Minibinder variants against an SRPBCC domain-containing protein

The binder covers a patch of aromatic and methionine side chains, bordered by charged and polar residues, on an SRPBCC domain-containing protein from Alphaproteobacteria. Helices, strands and loops all contribute to this surface. The binder's first helix lies across the patch, and its second runs along one edge. All structures here are predicted, and the outcomes are computed from them rather than measured.

Target sequence: MSLETVTVDQRIATTADRVWARISTPEGIATWWAPGNIAPVVGHEFTMDMYKWGQVRCRVIEVMPLEKLAYTFGDWELHWTITRDEGGCVLRLEHKGFDLDKEQDRIAFENMGKGWAGTVLPRLAQGLVAAA

Starting binder: PPLSKLERFLKYYNLIFFYYFKYRKPEKRKEAGEDTEEVRREMRKYLKILKRVKALYREVLRQ

A model of the two together, with the target as the first chain:
């Protein structure tokens, strides 16, 4: 048995502090993904509102301001890393915990990576660049 | 008012997350040794819903 990770990189032509605010605050995260009372404090528990049908429980497990934010997302983990480069930064998502021996995990794995890379993270990036 | 394509995408995308975890709850009970008809029925229910949500999600992607 091995657990699989979806890894997505999104380059954003803005500063790390602006990316950090978008991923680590309730007003930020709602602009690109979903409502949730997230805060960058290890041990903070919150929920993500899955389009008003219900909530997924989360708990913050790692915080390095402007660099790393990780939290549980149900039984999965989302690990966000910001790396500065010339002209901006790269936001990396590692969505961890897929067991591809299970059908429901294959369904999620196959569809979630495409959504993160093709729609959700580009929306985050476009919102930051447009606001600049 | 009708949802835009992006809003429909996010709706069904986030519903995949939600119904995955609805399935996961009875699955964990089964893995812990509580393999009852009620647990199996809940697993079947949520897997069926998850497949339906996936189909709707893919339909939005094709539009």

Each variant is made from and compared with the reference, the best design so far, initially the starting binder. Mutations are always in the binder.

1. F18K replaces a first-helix phenylalanine that rests against target Met50, Trp53 and Gly54. The variant ranks far lower and is dropped. Lys18 keeps only the Trp53 contact, suggesting that a flexible, charged chain covers this spot less well than the ring.

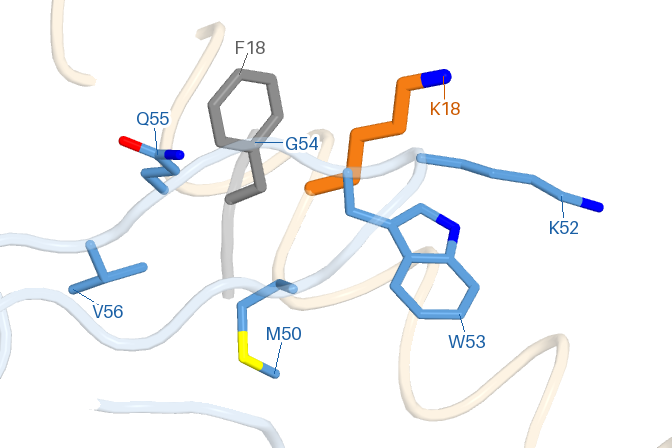
F18K beside target Met50, Trp53 and Gly54, with the old side chain gray, the new one orange and target residues blue. The close-ups each come from a single predicted structure, whose polar contacts are dashed; some don't hold up in repeat predictions, and the text doesn't count them.

2. F21I changes a ring lying on target Val56 and Phe73 through Trp76, while R58K changes a second-helix arginine that bonds with target Glu110 and Asn111. The pair is predicted to be very damaging and is not kept. No reliable binding pose emerges. Branched isoleucine may fit the ring's site poorly, but either mutation could be responsible.

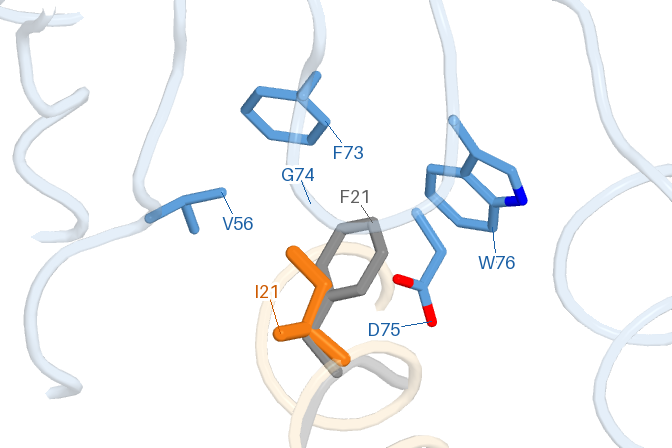
F21I with target Val56, Phe73 and Trp76.

3. K28H alters a first-helix lysine that forms a salt bridge with target Asp75. It ranks far below the reference, so Lys28 stays. The binder cannot be placed with confidence. Histidine is shorter and mostly uncharged, and probably cannot sustain the bridge.

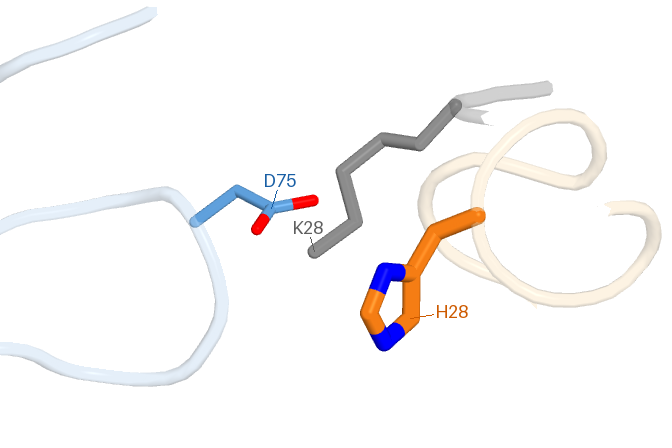
K28H with target Asp75.

4. E27P replaces a glutamate that pairs with target Lys102 and hydrogen-bonds to target Gln104. The predicted damage is large, and the reference stands. The pose is uncertain, plausibly because proline both removes the charge and disrupts the first helix's backbone hydrogen bonding.

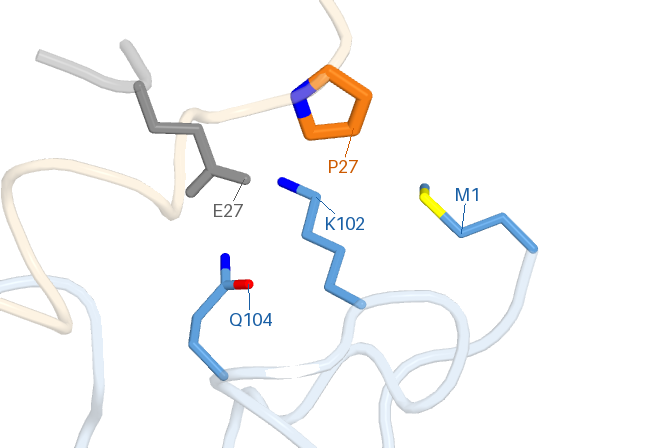
E27P laid onto the earlier design's pose, with target Lys102 and Gln104.

5. F17I and F18K replace adjacent rings. Binder Phe17 sits among target Trp33, Met50, Phe73, Trp76, His95, Met112 and Trp116, while Phe18 covers target Met50, Trp53 and Gly54. The variant ranks far higher and becomes the reference. Ile17 touches target Phe73 and Met112, Lys18 touches Trp53, and binder Lys11 and Asn14 also reach Trp53. Since F18K alone is damaging, the gain points to F17I, at least alongside Lys18. The smaller residue makes fewer contacts but may let the helix settle better.

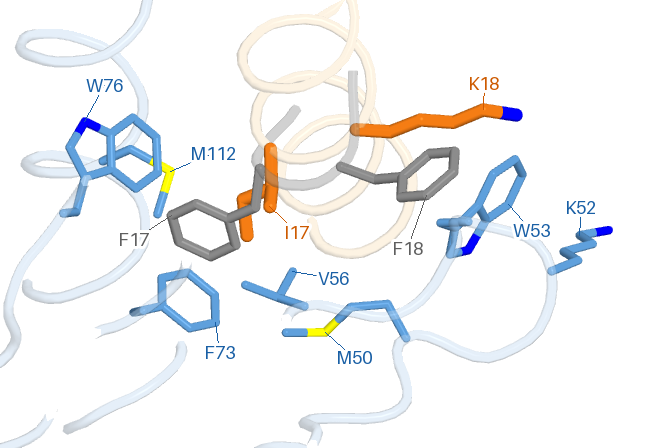
F17I and F18K with target Met50, Trp53, Phe73 and Met112.

6. K28H is combined with K54R. Binder Lys28 pairs with target Asp75, and Lys54, on the second helix, lies against target Ile107 and pairs with Glu110. The combination ranks far lower and is discarded. It has no dependable pose. K28H does the same alone, so little can be inferred about Arg54.

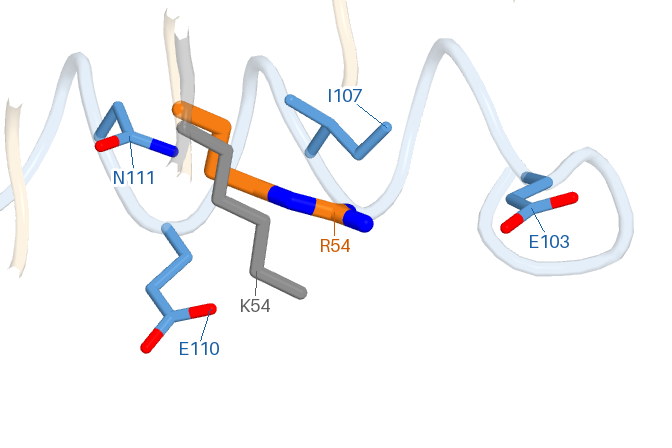
K54R laid onto the earlier design's pose, with target Ile107 and Glu110.

7. F21N puts a small amide in place of the ring covering target Val56 and Phe73 through Trp76. This is predicted to be severely damaging, and Phe21 is retained. The binder adopts another pose, with Asn21 just grazing target Asp17. The original placement likely needs a hydrophobic side chain here.

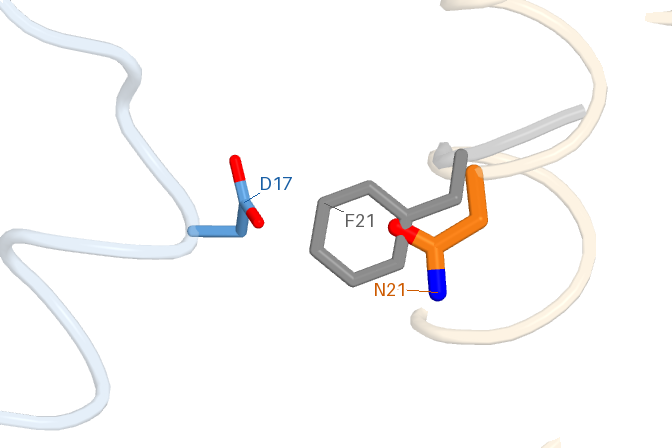
F21N near target Asp17, with the earlier binder laid onto the variant's pose.

8. Y20K replaces a tyrosine that contacts target Trp76, Gln104 and Ala108 and hydrogen-bonds to Asp105. L61W enlarges a second-helix leucine resting on target Lys114. The variant ranks much lower, and neither mutation is kept. Its placement is unresolved. Losing the tyrosine's ring and hydroxyl is a plausible cause, though the bulky tryptophan could contribute.

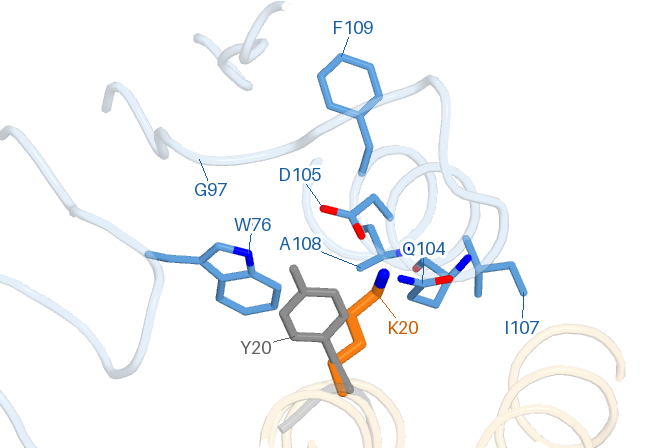
Y20K laid onto the earlier design's pose, with target Trp76, Gln104 and Asp105.

9. L10T changes a first-helix leucine that only brushes target Thr119, Val120 and Arg123. It is predicted to be highly damaging, so Leu10 stays. The pose changes, and Thr10 has no consistent target contact. The leucine's light contacts do not explain so large a loss, but threonine's weaker preference for helices may matter.

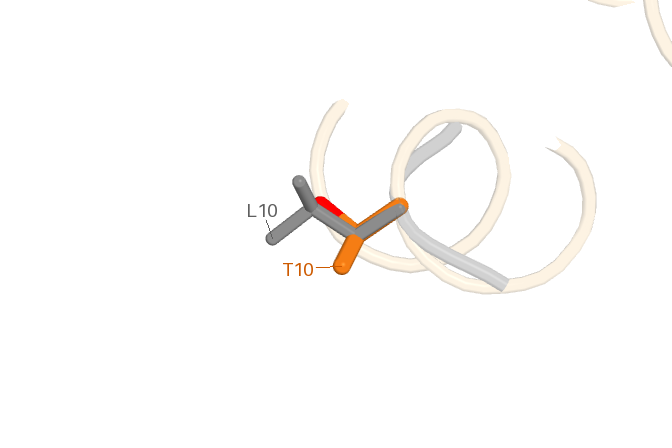
L10T, with the earlier binder laid onto the variant's pose.

10. L6E puts an acid near the start of the first helix, where leucine lightly touches target Thr119 and Arg123. The mutation is predicted to be advantageous and joins the reference. Glu6 lies against both residues and forms a salt bridge with Arg123, while binder Tyr13 gains a hydrogen bond to target Trp33. Matching the charge at this edge probably helps.

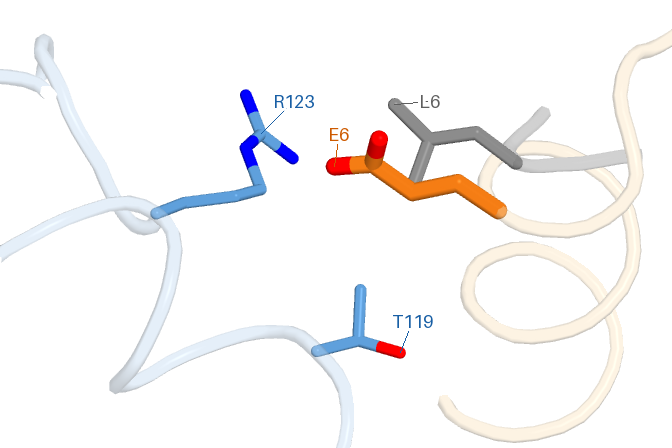
L6E with target Thr119 and Arg123.

11. F21R introduces a positive charge where the ring meets target Val56, Gly74, Asp75 and Trp76. It ranks far lower, leaving the reference unchanged. The binder moves to a different pose, in which Arg21 pairs with target Asp17. Despite the nearby Asp75, the original site appears to prefer a nonpolar partner.

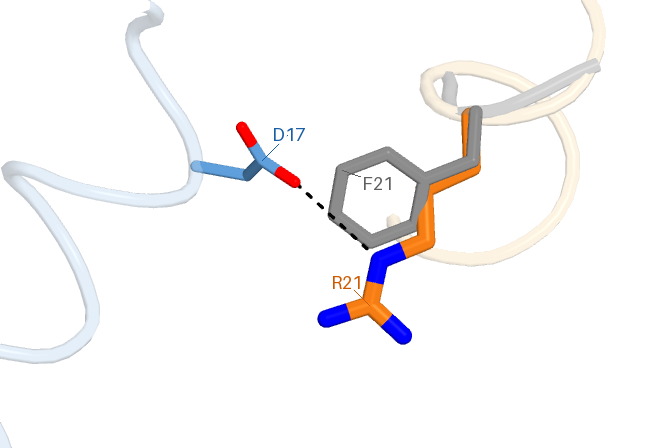
F21R near target Asp17, with the earlier binder laid onto the variant's pose.

12. E6S removes the glutamate that touches target Thr119 and pairs with Arg123, and L15V shortens a leucine lying on target Trp53. Together they are predicted to be very damaging and are dropped. No pose is trustworthy. The lost charge, valine's shorter reach or its poorer fit in a helix could each play a part.

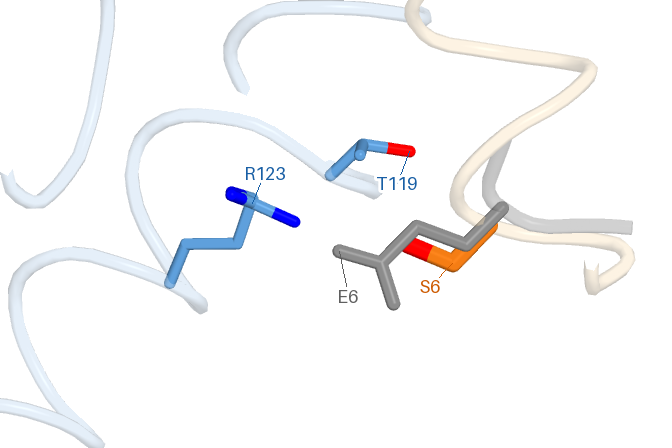
E6S with target Thr119 and Arg123.

13. F9E replaces a first-helix ring that now only skims target Thr119, and K54Q neutralizes a lysine resting on target Ile107. The variant ranks higher, and both mutations carry forward. Glu9 hydrogen-bonds to Thr119, while Gln54 keeps the Ile107 contact and hydrogen-bonds to target Asn111. Binder Glu6 loses its salt bridge. The polar rim seems to suit these hydrogen-bonding partners, though their contributions cannot be separated.

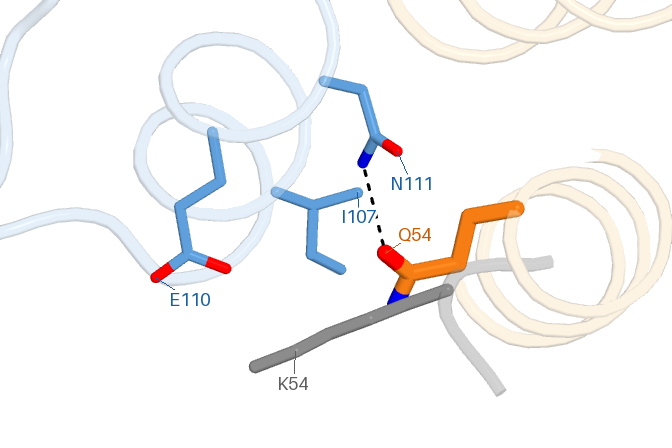
K54Q with target Ile107, Glu110 and Asn111.

14. E9Q neutralizes the glutamate bonded to target Thr119, and I16Y enlarges a first-helix isoleucine against target Asn111 and Met112. This variant ranks lower and is set aside. Gln9 hardly reaches Thr119. Tyr16 adds contact with target Ala108 and a hydrogen bond to Asn111, but binder Tyr20 loses its packing against target Gln104 and Asp105. Those losses may outweigh what the larger ring adds.

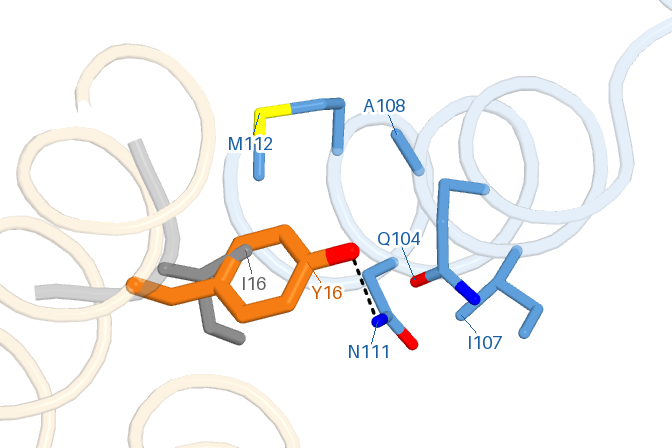
I16Y with target Ala108, Asn111 and Met112.

15. F21L changes the ring on target Val56, Gly74 and Trp76, and L61E changes a leucine in faint contact with target Thr119. The pair is predicted to be tolerated, ranking about level, and the reference stays. Leu21 retains only Val56, while Glu61 forms a salt bridge with target Lys114 and binder Glu6 regains its bridge to target Arg123. Leucine may supply enough hydrophobic surface, or the bridges may offset a loss.

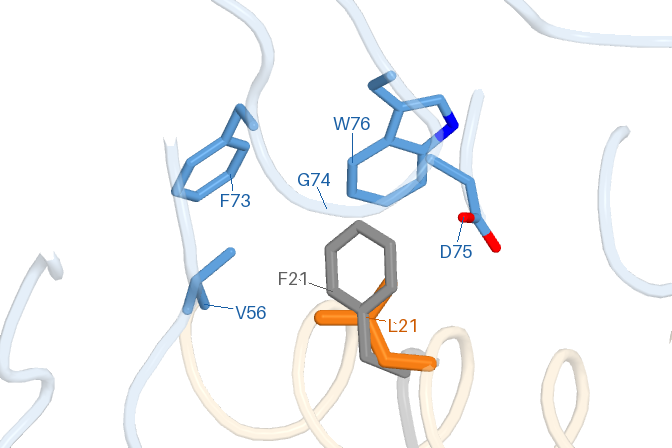
F21L with target Val56, Gly74 and Trp76.

16. I16V trims the isoleucine on target Asn111 and Met112, and K22D reverses the charge of a lysine hydrogen-bonded to the backbone of target Trp53. The result ranks lower and is not kept. Val16 touches only Asn111, and Asp22 finds no stable partner on the target. Either side chain may be too short for its predecessor's role.

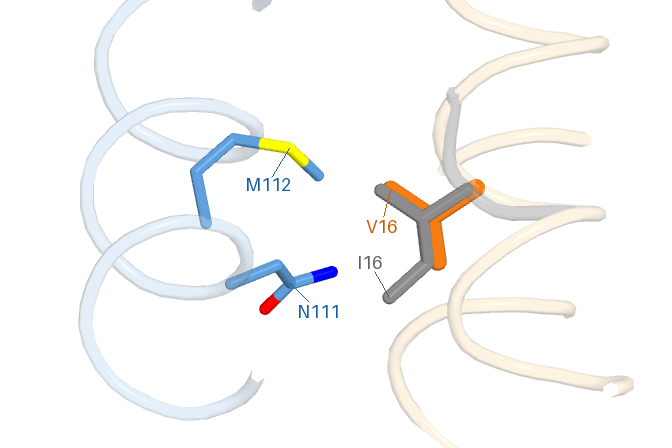
I16V with target Asn111 and Met112.

17. Y13F removes the hydroxyl from a tyrosine that contacts target Met112, Gly115, Trp116 and Val120 and hydrogen-bonds to Trp116. L15Y enlarges a leucine now on target Tyr51. The variant ranks about the same, and the reference is unchanged. Both new rings keep the old packing partners, suggesting that the ring at position 13 matters more than its hydrogen bond.

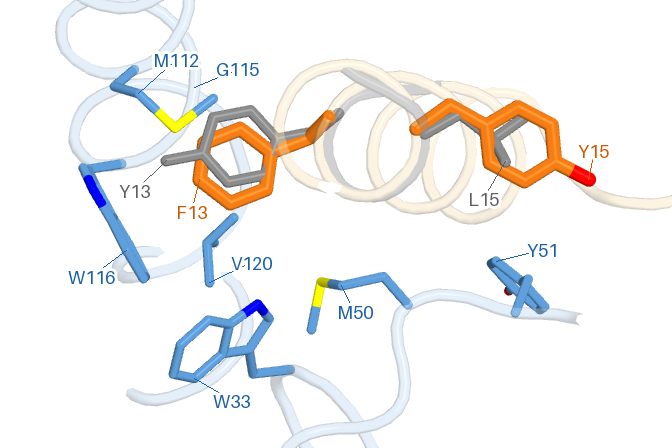
Y13F and L15Y with target Tyr51, Met112, Trp116 and Val120.

18. L10I reshapes a leucine touching target Trp33 and Arg123, and I17F restores the ring where isoleucine meets target Met50, Phe73 and Met112. The pair is predicted to be damaging and is dropped. Ile10 makes no lasting target contact. Phe17 keeps Met112 but otherwise lies on target Trp53, Trp76, Ala108 and Asn111, and binder Glu9 and Tyr13 lose their hydrogen bonds to target Thr119 and Trp116. This fits a ring too bulky for position 17, although L10I may share the blame.

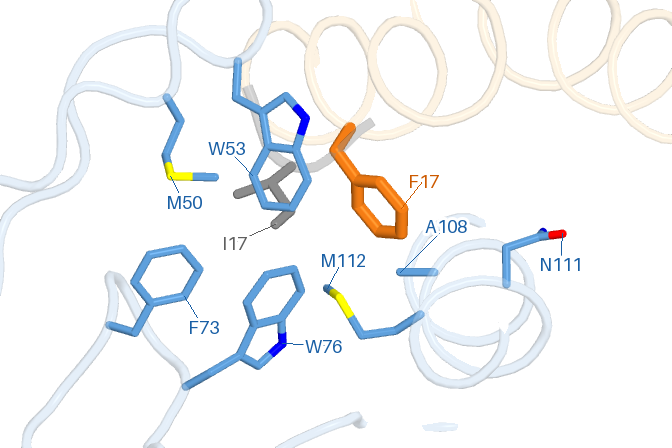
I17F with target Met50, Trp53, Phe73, Trp76 and Met112.

The best design overall is variant 13, which carries L6E, F9E, F17I, F18K and K54Q. It ranks far above the start, and its interface is predicted with confidence.

Final binder: PPLSKEERELKYYNLIIKYYFKYRKPEKRKEAGEDTEEVRREMRKYLKILKRVQALYREVLRQ

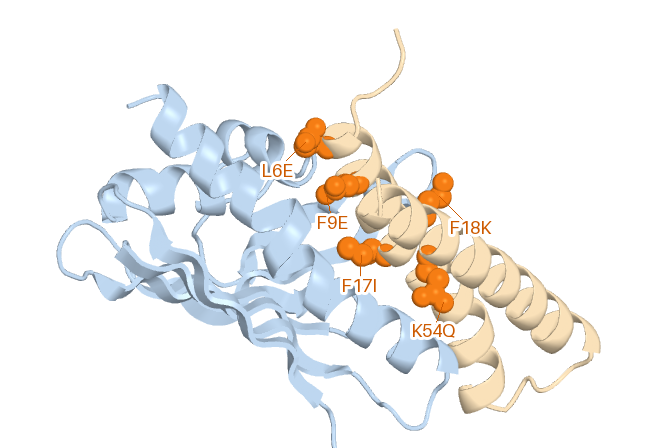
The final complex, with the target pale blue, the binder pale orange and side chains that differ from the start as orange spheres.

The predictions favor a first helix that presents well-fitted hydrophobic side chains to the target's aromatic patch. On the binder, that means leucine at 10, an aromatic ring at 13, isoleucine at 16 and 17, tyrosine at 20 and phenylalanine, or possibly leucine, at 21. Fit appears to count for more than bulk, especially at 17. The preferences at 13, 16 and 20 rest on paired mutations and are less certain.

Around the patch, the predictions favor complementary polar groups. Binder Arg24 and Lys28 face target Asp75, binder Glu27 and Glu31 face target Lys102, and binder Lys51 and Arg58 face target Glu103 and Glu110. An acid at binder position 6 is also favored, as are Glu9 and Gln54 together. The changes to avoid are polar or charged residues at 21, proline at 27, histidine at 28, threonine and perhaps isoleucine at 10, and lysine at 18 while 17 is still phenylalanine.